# Mutational analysis of a minibinder against molybdopterin adenylyltransferase

The target was a bacterial molybdopterin adenylyltransferase, modelled with this sequence: MKYFVLTLSDKGFKGEREDISGKVIQELMNKINGKLVGYKILPDDEKLIENELNSLVKKDIDVILTTGGTGLTPRDVTPEATLKVIERRIYGMEIAMIVEALKHTPHGMLSRAIVGIANKTLIINLPGSPKAVKENLNVLLPAIPHAVEKIKGSNVECGK

The starting design was a 79-residue helical minibinder: GIKELIRQIIEALEALIEAADDRRYQRFMRLLRQFAMQYKEPEFARKLGAVVWDGLMNIGDFRRFFSNLKDLFEELLAQ

The predicted pose of the binder on its target:
Amino acid sequence: MKYFVLTLSDKGFKGEREDISGKVIQELMNKINGKLVGYKILPDDEKLIENELNSLVKKDIDVILTTGGTGLTPRDVTPEATLKVIERRIYGMEIAMIVEALKHTPHGMLSRAIVGIANKTLIINLPGSPKAVKENLNVLLPAIPHAVEKIKGSNVECGK
Amino acid sequence: GIKELIRQIIEALEALIEAADDRRYQRFMRLLRQFAMQYKEPEFARKLGAVVWDGLMNIGDFRRFFSNLKDLFEELLAQ
């Protein structure tokens, strides 16, 4: 399973902050035999994010995991960019992350993370903090391989 | 109280089953967040997890997913 990590951070883009959350994503994706095929940091700019996502979904990439830009500030624009790219929304994954986040912090109420499909690529928005990334992505890990198989049109029959 | 919040969640789910749009989804999510802060029974959390898992196995069938959530909250309200 091929995945790309896209970090949305003004300070990370300027080299002013180490991307610990991007490293946490890689550690977790290794548990489900994910193969990192690319990594990029962008500023919190809606058009730049939209353009990058549109480019990535045309490549042979199974999963794009974004980190950052899911809060309520004017600079938090990752959900808006993601909504312009996805063709189908996966409400179940979004709800699973919100419910899990609320067990750990009231700040889970503030997340606007989107999960959806564009072309044959699964796009998952994750929060910016390393702890929140770990909590949220752990909930999804068991389901990601199955979702990727279904998106690619794999003939994996359930209940046969 | 918690029962009134559950009734509001059921109403929000009924609206989503009728026609899923972003405004209806955001109202449901606000109510779900409020509920999750107030109600932390392990048995319900397990049942909620099962409904979410079924939704992940049936990607794109939002009516099934929201209907199963509604059934869960109706069961809870009847207790």

The site was largely helical and nonpolar. Target residues Tyr91 to Leu102 faced the binder's second, third and fourth helices, while the stretch from Pro142 to Lys150 met the third helix and the loop after it. Among the polar contacts, target Arg89 formed a salt bridge with binder Asp22, and target Glu94 hydrogen-bonded to binder Tyr25. All structures and outcomes described here were predicted by computation, and none was measured in an assay.

## Leu56Met

Predicted binding was much stronger with Leu56Met than in the starting design. From the third helix, leucine had rested against target Met93 and Ala143. Methionine kept both and also reached Ala96, Val139 and Leu140, although binder Met37 lost contact with target Met109. The longer, unbranched chain probably fitted further into this nonpolar recess. This design became the current lead.

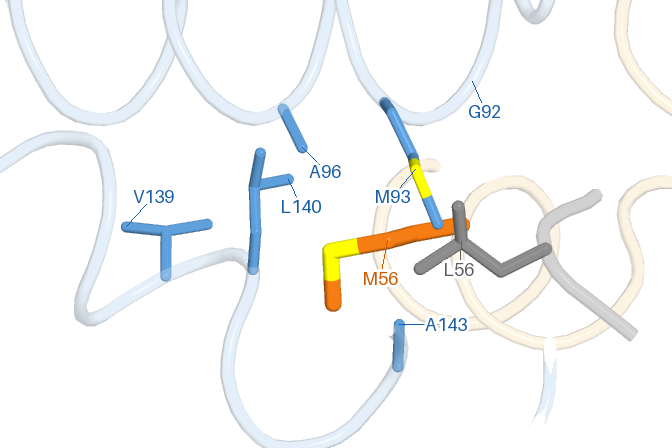
Leu56Met is shown with the old side chain in gray, the new one in orange, and target residues including Met93, Ala96, Val139, Leu140 and Ala143 in blue. Throughout, dashed lines are the polar contacts of just the one model drawn; the text counts only contacts that most of the models share.

## Phe62Asn

Added to the current lead, Phe62Asn was predicted to improve binding. Phenylalanine in the fourth helix had lain against target Tyr91. Asparagine preserved that contact and added a hydrogen bond to the backbone of target Arg89, which suggests that an amide suited this strand better than a ring did. Binder Phe28 also gained contact with target Ile95. The mutation was carried forward.

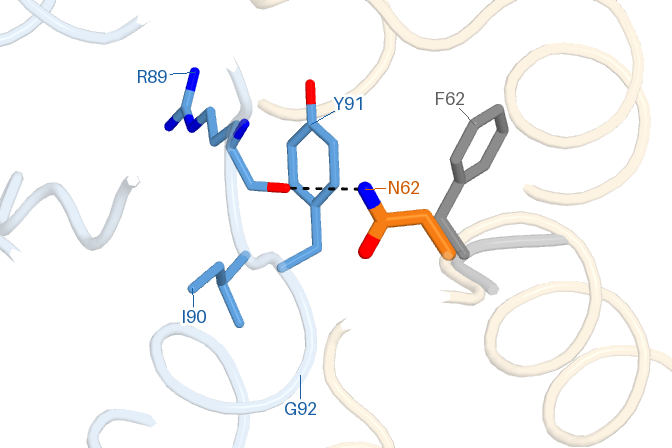
Phe62Asn is shown beside target Arg89, Ile90, Tyr91 and Gly92.

## Gly60Asp

Gly60Asp left predicted binding about the same and was not retained. Glycine, in the loop after the third helix, had made no lasting target contact. Aspartate only grazed target Arg88 and Lys150, apparently too loosely to benefit from their positive charge.

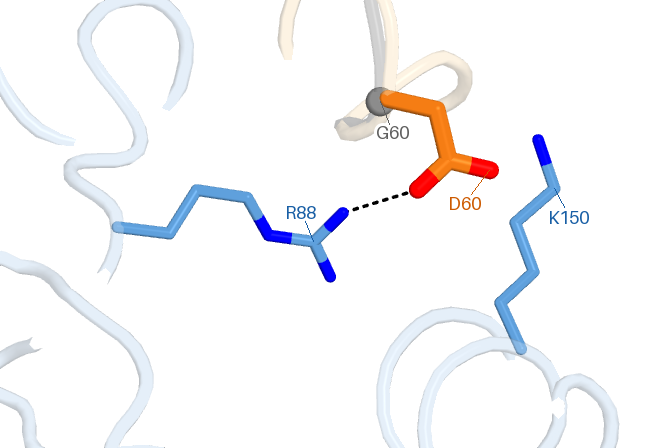
Gly60Asp is shown with target Arg88 and Lys150.

## Ala45Met

With Ala45Met, predicted binding was essentially unchanged, and the current lead stood. Neither side chain at this third-helix position made a steady contact with the target.

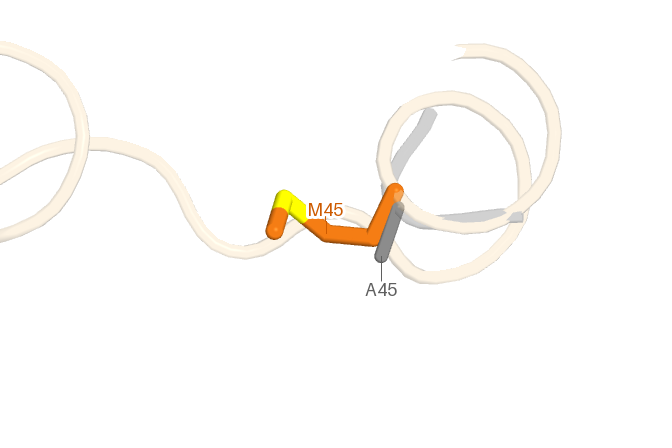
Ala45Met is shown with no target residue near enough to be drawn.

## Leu69Ala

Leu69Ala was predicted to impair binding severely and was discarded. This fourth-helix leucine had only brushed target Ile95, so losing that contact hardly explained so large an effect. Binder Val52, Met57 and Phe65 also lost contact with target Ile95, Pro142 and Tyr91, respectively, though Met57 gained His146. Leucine may have braced the helices that presented these residues.

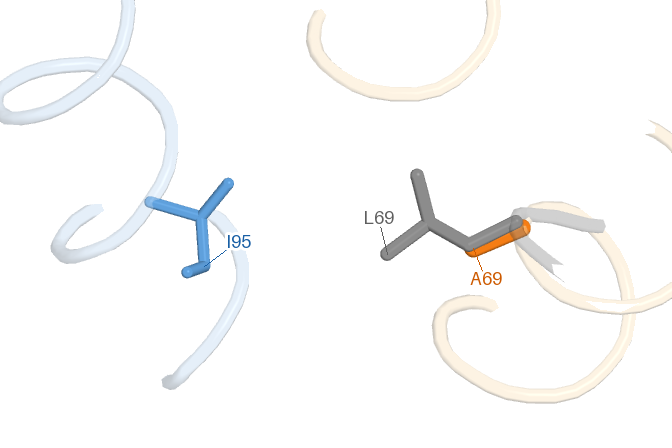
Leu69Ala is shown near target Ile95.

## Ala20Met+Tyr25Lys+Asn62Val

Ala20Met+Tyr25Lys+Asn62Val gave weaker predicted binding than the current lead, which was kept. In the second helix, Tyr25 had lain against target Arg89, Tyr91, Glu94 and Ile95. Lysine formed a salt bridge with Glu94 and a hydrogen bond to the backbone of target Ala113, but it lost Ile95 and put a positive charge near Arg89. Val62 lost the hydrogen bond to the Arg89 backbone, while loop residue Met20 touched Tyr91 as alanine had. Charge repulsion and the missing bond were both plausible causes, but this design could not separate them.

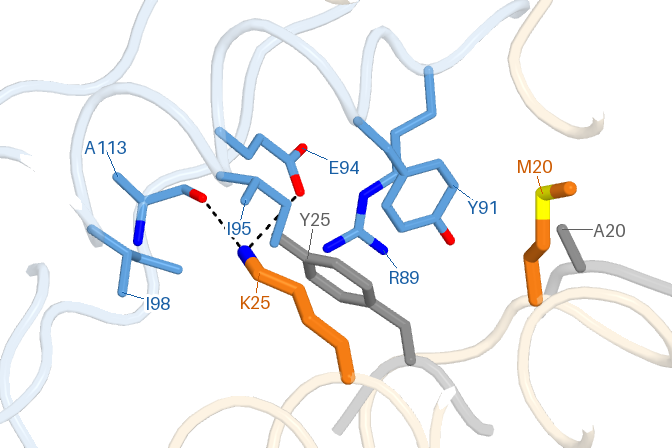
Tyr25Lys and Ala20Met are shown with target residues including Arg89, Tyr91, Glu94 and Ala113.

## Met56Thr

Predicted binding was weaker with Met56Thr, so methionine stayed. Threonine touched only target Met93, giving up Ala96, Val139, Leu140 and Ala143. Its short, polar side chain probably left the recess underfilled.

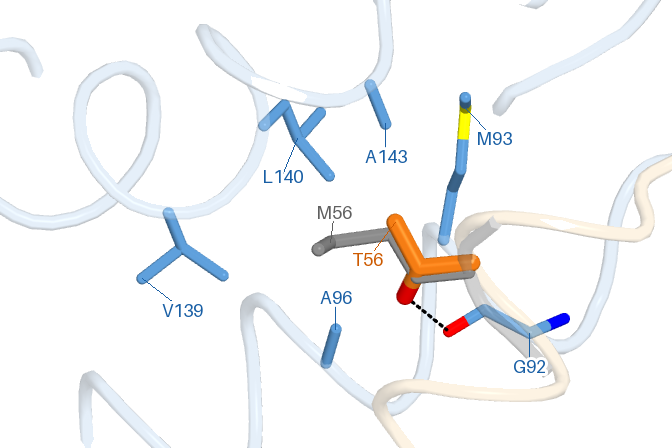
Met56Thr is shown among target Gly92, Met93, Ala96, Val139, Leu140 and Ala143.

## Asp21Ser

Asp21Ser made no appreciable difference to predicted binding and was not adopted. Both residues merely skimmed target Tyr91 from a binder loop, suggesting that the negative charge contributed little.

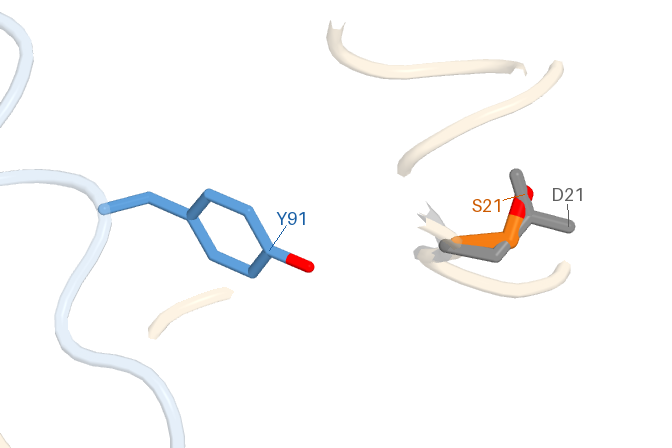
Asp21Ser is shown beside target Tyr91.

## Arg33Met

The Arg33Met design roughly matched the current lead in predicted binding and did not replace it. Arginine in the second helix had hydrogen-bonded to the backbone of target Ser111, whereas methionine leaned on target Leu110. The nonpolar contact may have offset the lost bond.

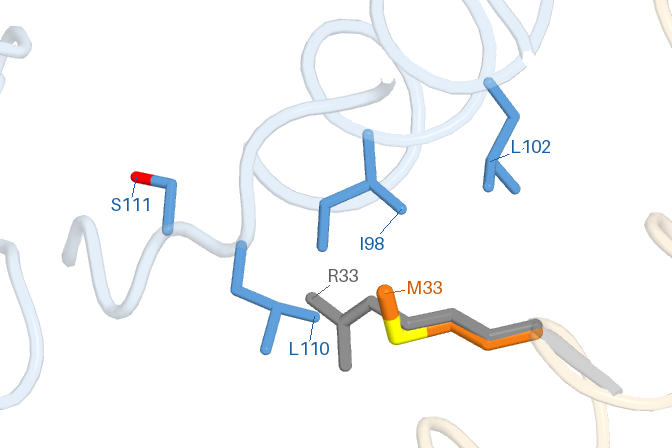
Arg33Met is shown with target Ile98, Leu102, Leu110 and Ser111.

## Trp53Tyr+Gly55Gln+Met56Phe

Predicted binding was far weaker with Trp53Tyr+Gly55Gln+Met56Phe, and these third-helix mutations were dropped. Tyr53 lost the contact that tryptophan had made with target Pro142. Gln55 hydrogen-bonded to the backbone of target Gly92, which glycine had scarcely reached. Phe56 retained methionine's partners except target Val139. A rigid ring in the recess, the loss at Pro142 or added bulk at position 55 could each have been responsible.

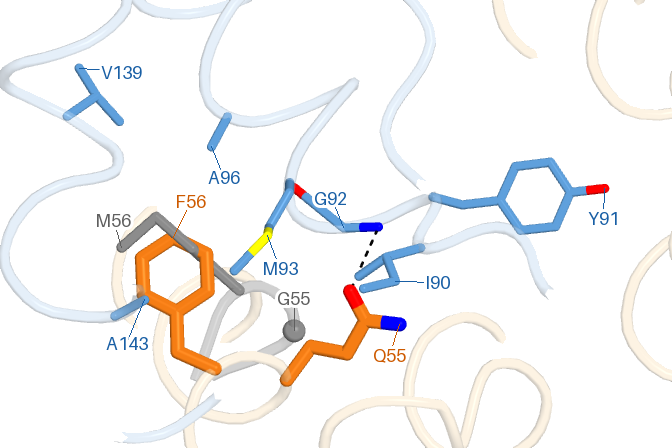
Met56Phe and Gly55Gln are shown with target residues including Gly92, Met93, Ala96, Val139 and Ala143.

## Gly60Ser

Gly60Ser was predicted neither to improve nor to impair binding, and the current lead kept its glycine. Like aspartate before it, serine made only glancing contact with target Arg88 and Lys150.

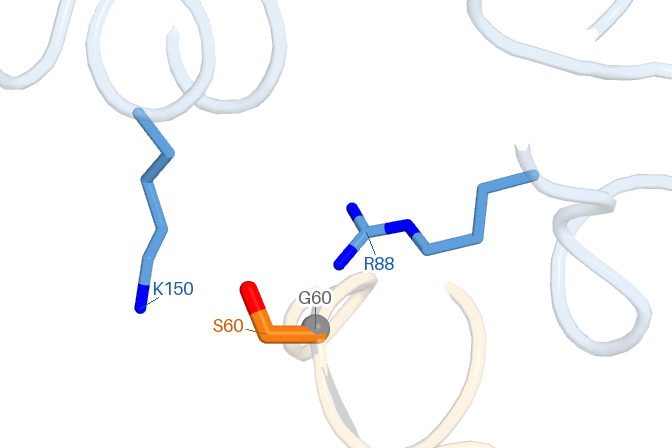
Gly60Ser is shown with target Arg88 and Lys150.

## Ala20Ile+Gly60Asp+Leu76Ala

Predicted binding stayed about level with Ala20Ile+Gly60Asp+Leu76Ala, which was not carried forward. Here Asp60 formed a salt bridge with target Arg88. Ile20 lay against target Tyr91 as alanine had, and position 76 in the fourth helix remained off the interface. Any benefit from the salt bridge may have been cancelled by losses elsewhere, including the contact between binder Met56 and target Val139.

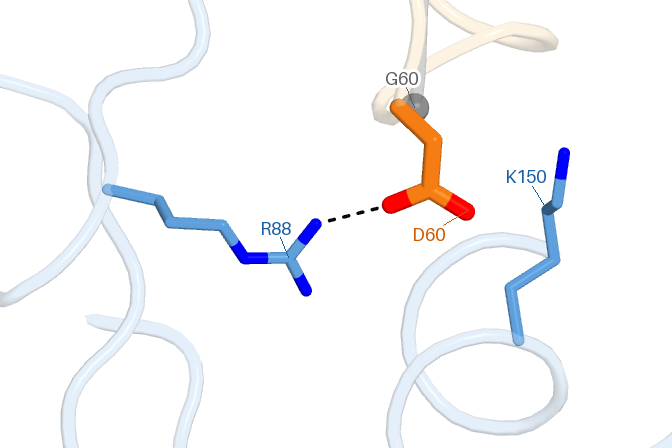
The Gly60Asp mutation of this design is shown with target Arg88 and Lys150.

## Asp21Thr+Ala36Leu+Gly60Asp

Asp21Thr+Ala36Leu+Gly60Asp was predicted to improve binding, and all three mutations entered the current lead. In the second helix, Leu36 settled against target Leu102, which alanine had hardly touched. Asp60 again paired with target Arg88, while Thr21 made no steady contact. Backbone hydrogen bonds also appeared between binder Ala20 and target Tyr91, and between binder Met57 and target His146. Since Gly60Asp alone had been neutral, the nonpolar contact of Leu36 was a plausible source of the gain, but no design isolated it.

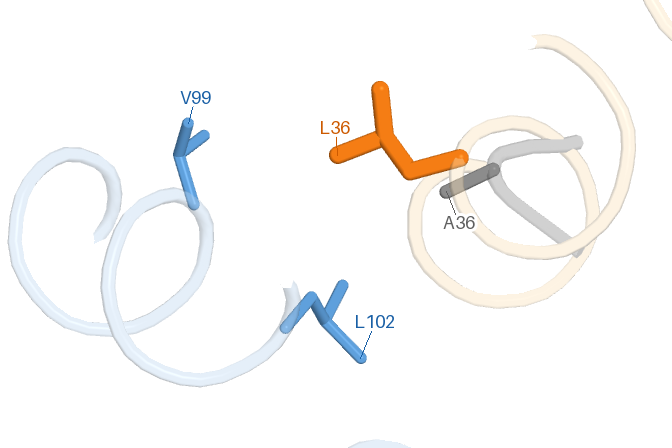
Ala36Leu is shown with target Val99 and Leu102.

## Tyr25Trp+Met57Lys+Ile59Pro

Relative to the current lead, Tyr25Trp+Met57Lys+Ile59Pro was predicted to impair binding and was set aside. Trp25 reproduced the contacts of tyrosine, including the hydrogen bond to target Glu94. In the third helix, Lys57 held on to target His146 but lost Ala143. In the following loop, Pro59 kept target Ile90, Ala147 and Lys150 but lost Ile151. Reduced nonpolar contact may have outweighed a new hydrogen bond from binder Asn58 to Lys150, though the individual effects were unresolved.

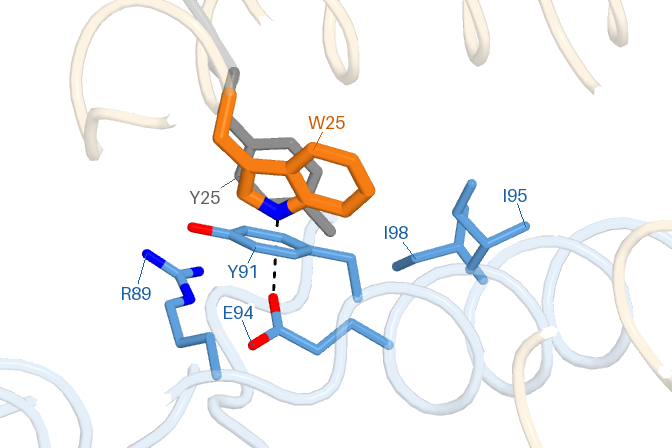
Tyr25Trp is shown with target Arg89, Tyr91, Glu94, Ile95 and Ile98.

## Arg23Glu+Ile59Pro+Asp60Phe

Arg23Glu+Ile59Pro+Asp60Phe had little net effect on predicted binding, so the current lead remained. Position 23 in the second helix did not engage the target with either charge. Pro59 again lost target Ile151, but Phe60 exchanged the salt bridge for packing against target Arg88, Ile117, Lys150 and Ile151. The ring may have covered the surface that proline vacated.

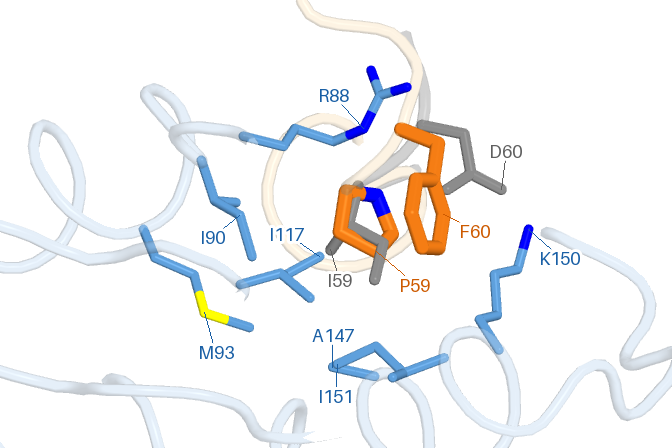
Ile59Pro and Asp60Phe are shown with target residues including Arg88, Ile90, Ile117, Lys150 and Ile151.

## Ala45Met on the updated lead

Repeated in this background, Ala45Met left predicted binding much as it was and was not kept. Unlike alanine, methionine just reached target Val99, apparently too lightly to matter.

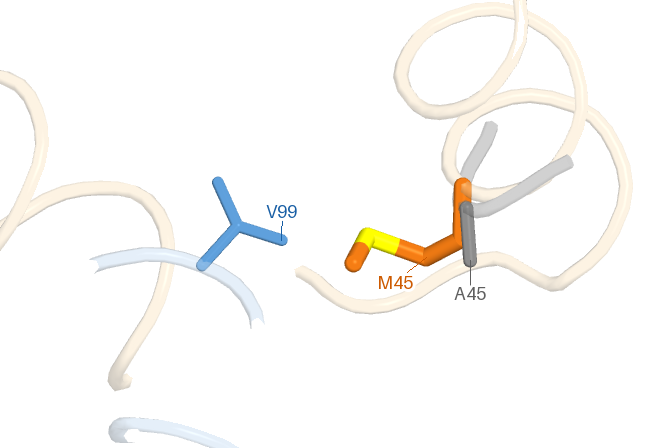
Ala45Met is shown near target Val99.

## The best design and the preferences of the site

The best design carried Asp21Thr+Ala36Leu+Leu56Met+Gly60Asp+Phe62Asn, and its predicted binding was far stronger than that of the start, with a confidently modelled interface.

Its sequence was: GIKELIRQIIEALEALIEAATDRRYQRFMRLLRQFLMQYKEPEFARKLGAVVWDGMMNIDDNRRFFSNLKDLFEELLAQ

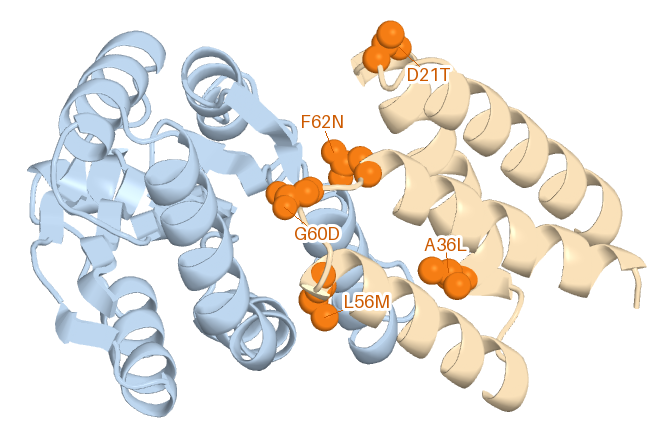
The whole final complex is shown with the target in pale blue, the binder in pale orange and the side chains that differ from the start as orange spheres.

The predictions most clearly favored a long, flexible, nonpolar methionine at binder position 56, in the recess around target Met93 and Ala143, and an asparagine at position 62 that could bond to the backbone of target Arg89. Nonpolar contacts carried much of the remaining interface. Binder Phe28, Met29, Leu32 and Phe65 surrounded target Ile95, binder Tyr25, Phe65 and Phe66 covered target Tyr91, and binder Trp53, Met57 and Ile59 lined the target helix from Pro142 to Ile151. Leucine at 36, facing target Leu102, and aspartate at 60, facing target Arg88, were favored as a set with Thr21. Binder positions 21, 33, 45 and 60 tolerated the single mutations tried.

The predictions disfavored a short polar residue at 56 and, more strongly, alanine in place of Leu69, despite that leucine's marginal target contact. Evidence from combined mutations, which was less certain, also weighed against lysine at 25 or 57, valine at 62, and changing positions 53, 55 and 56 together.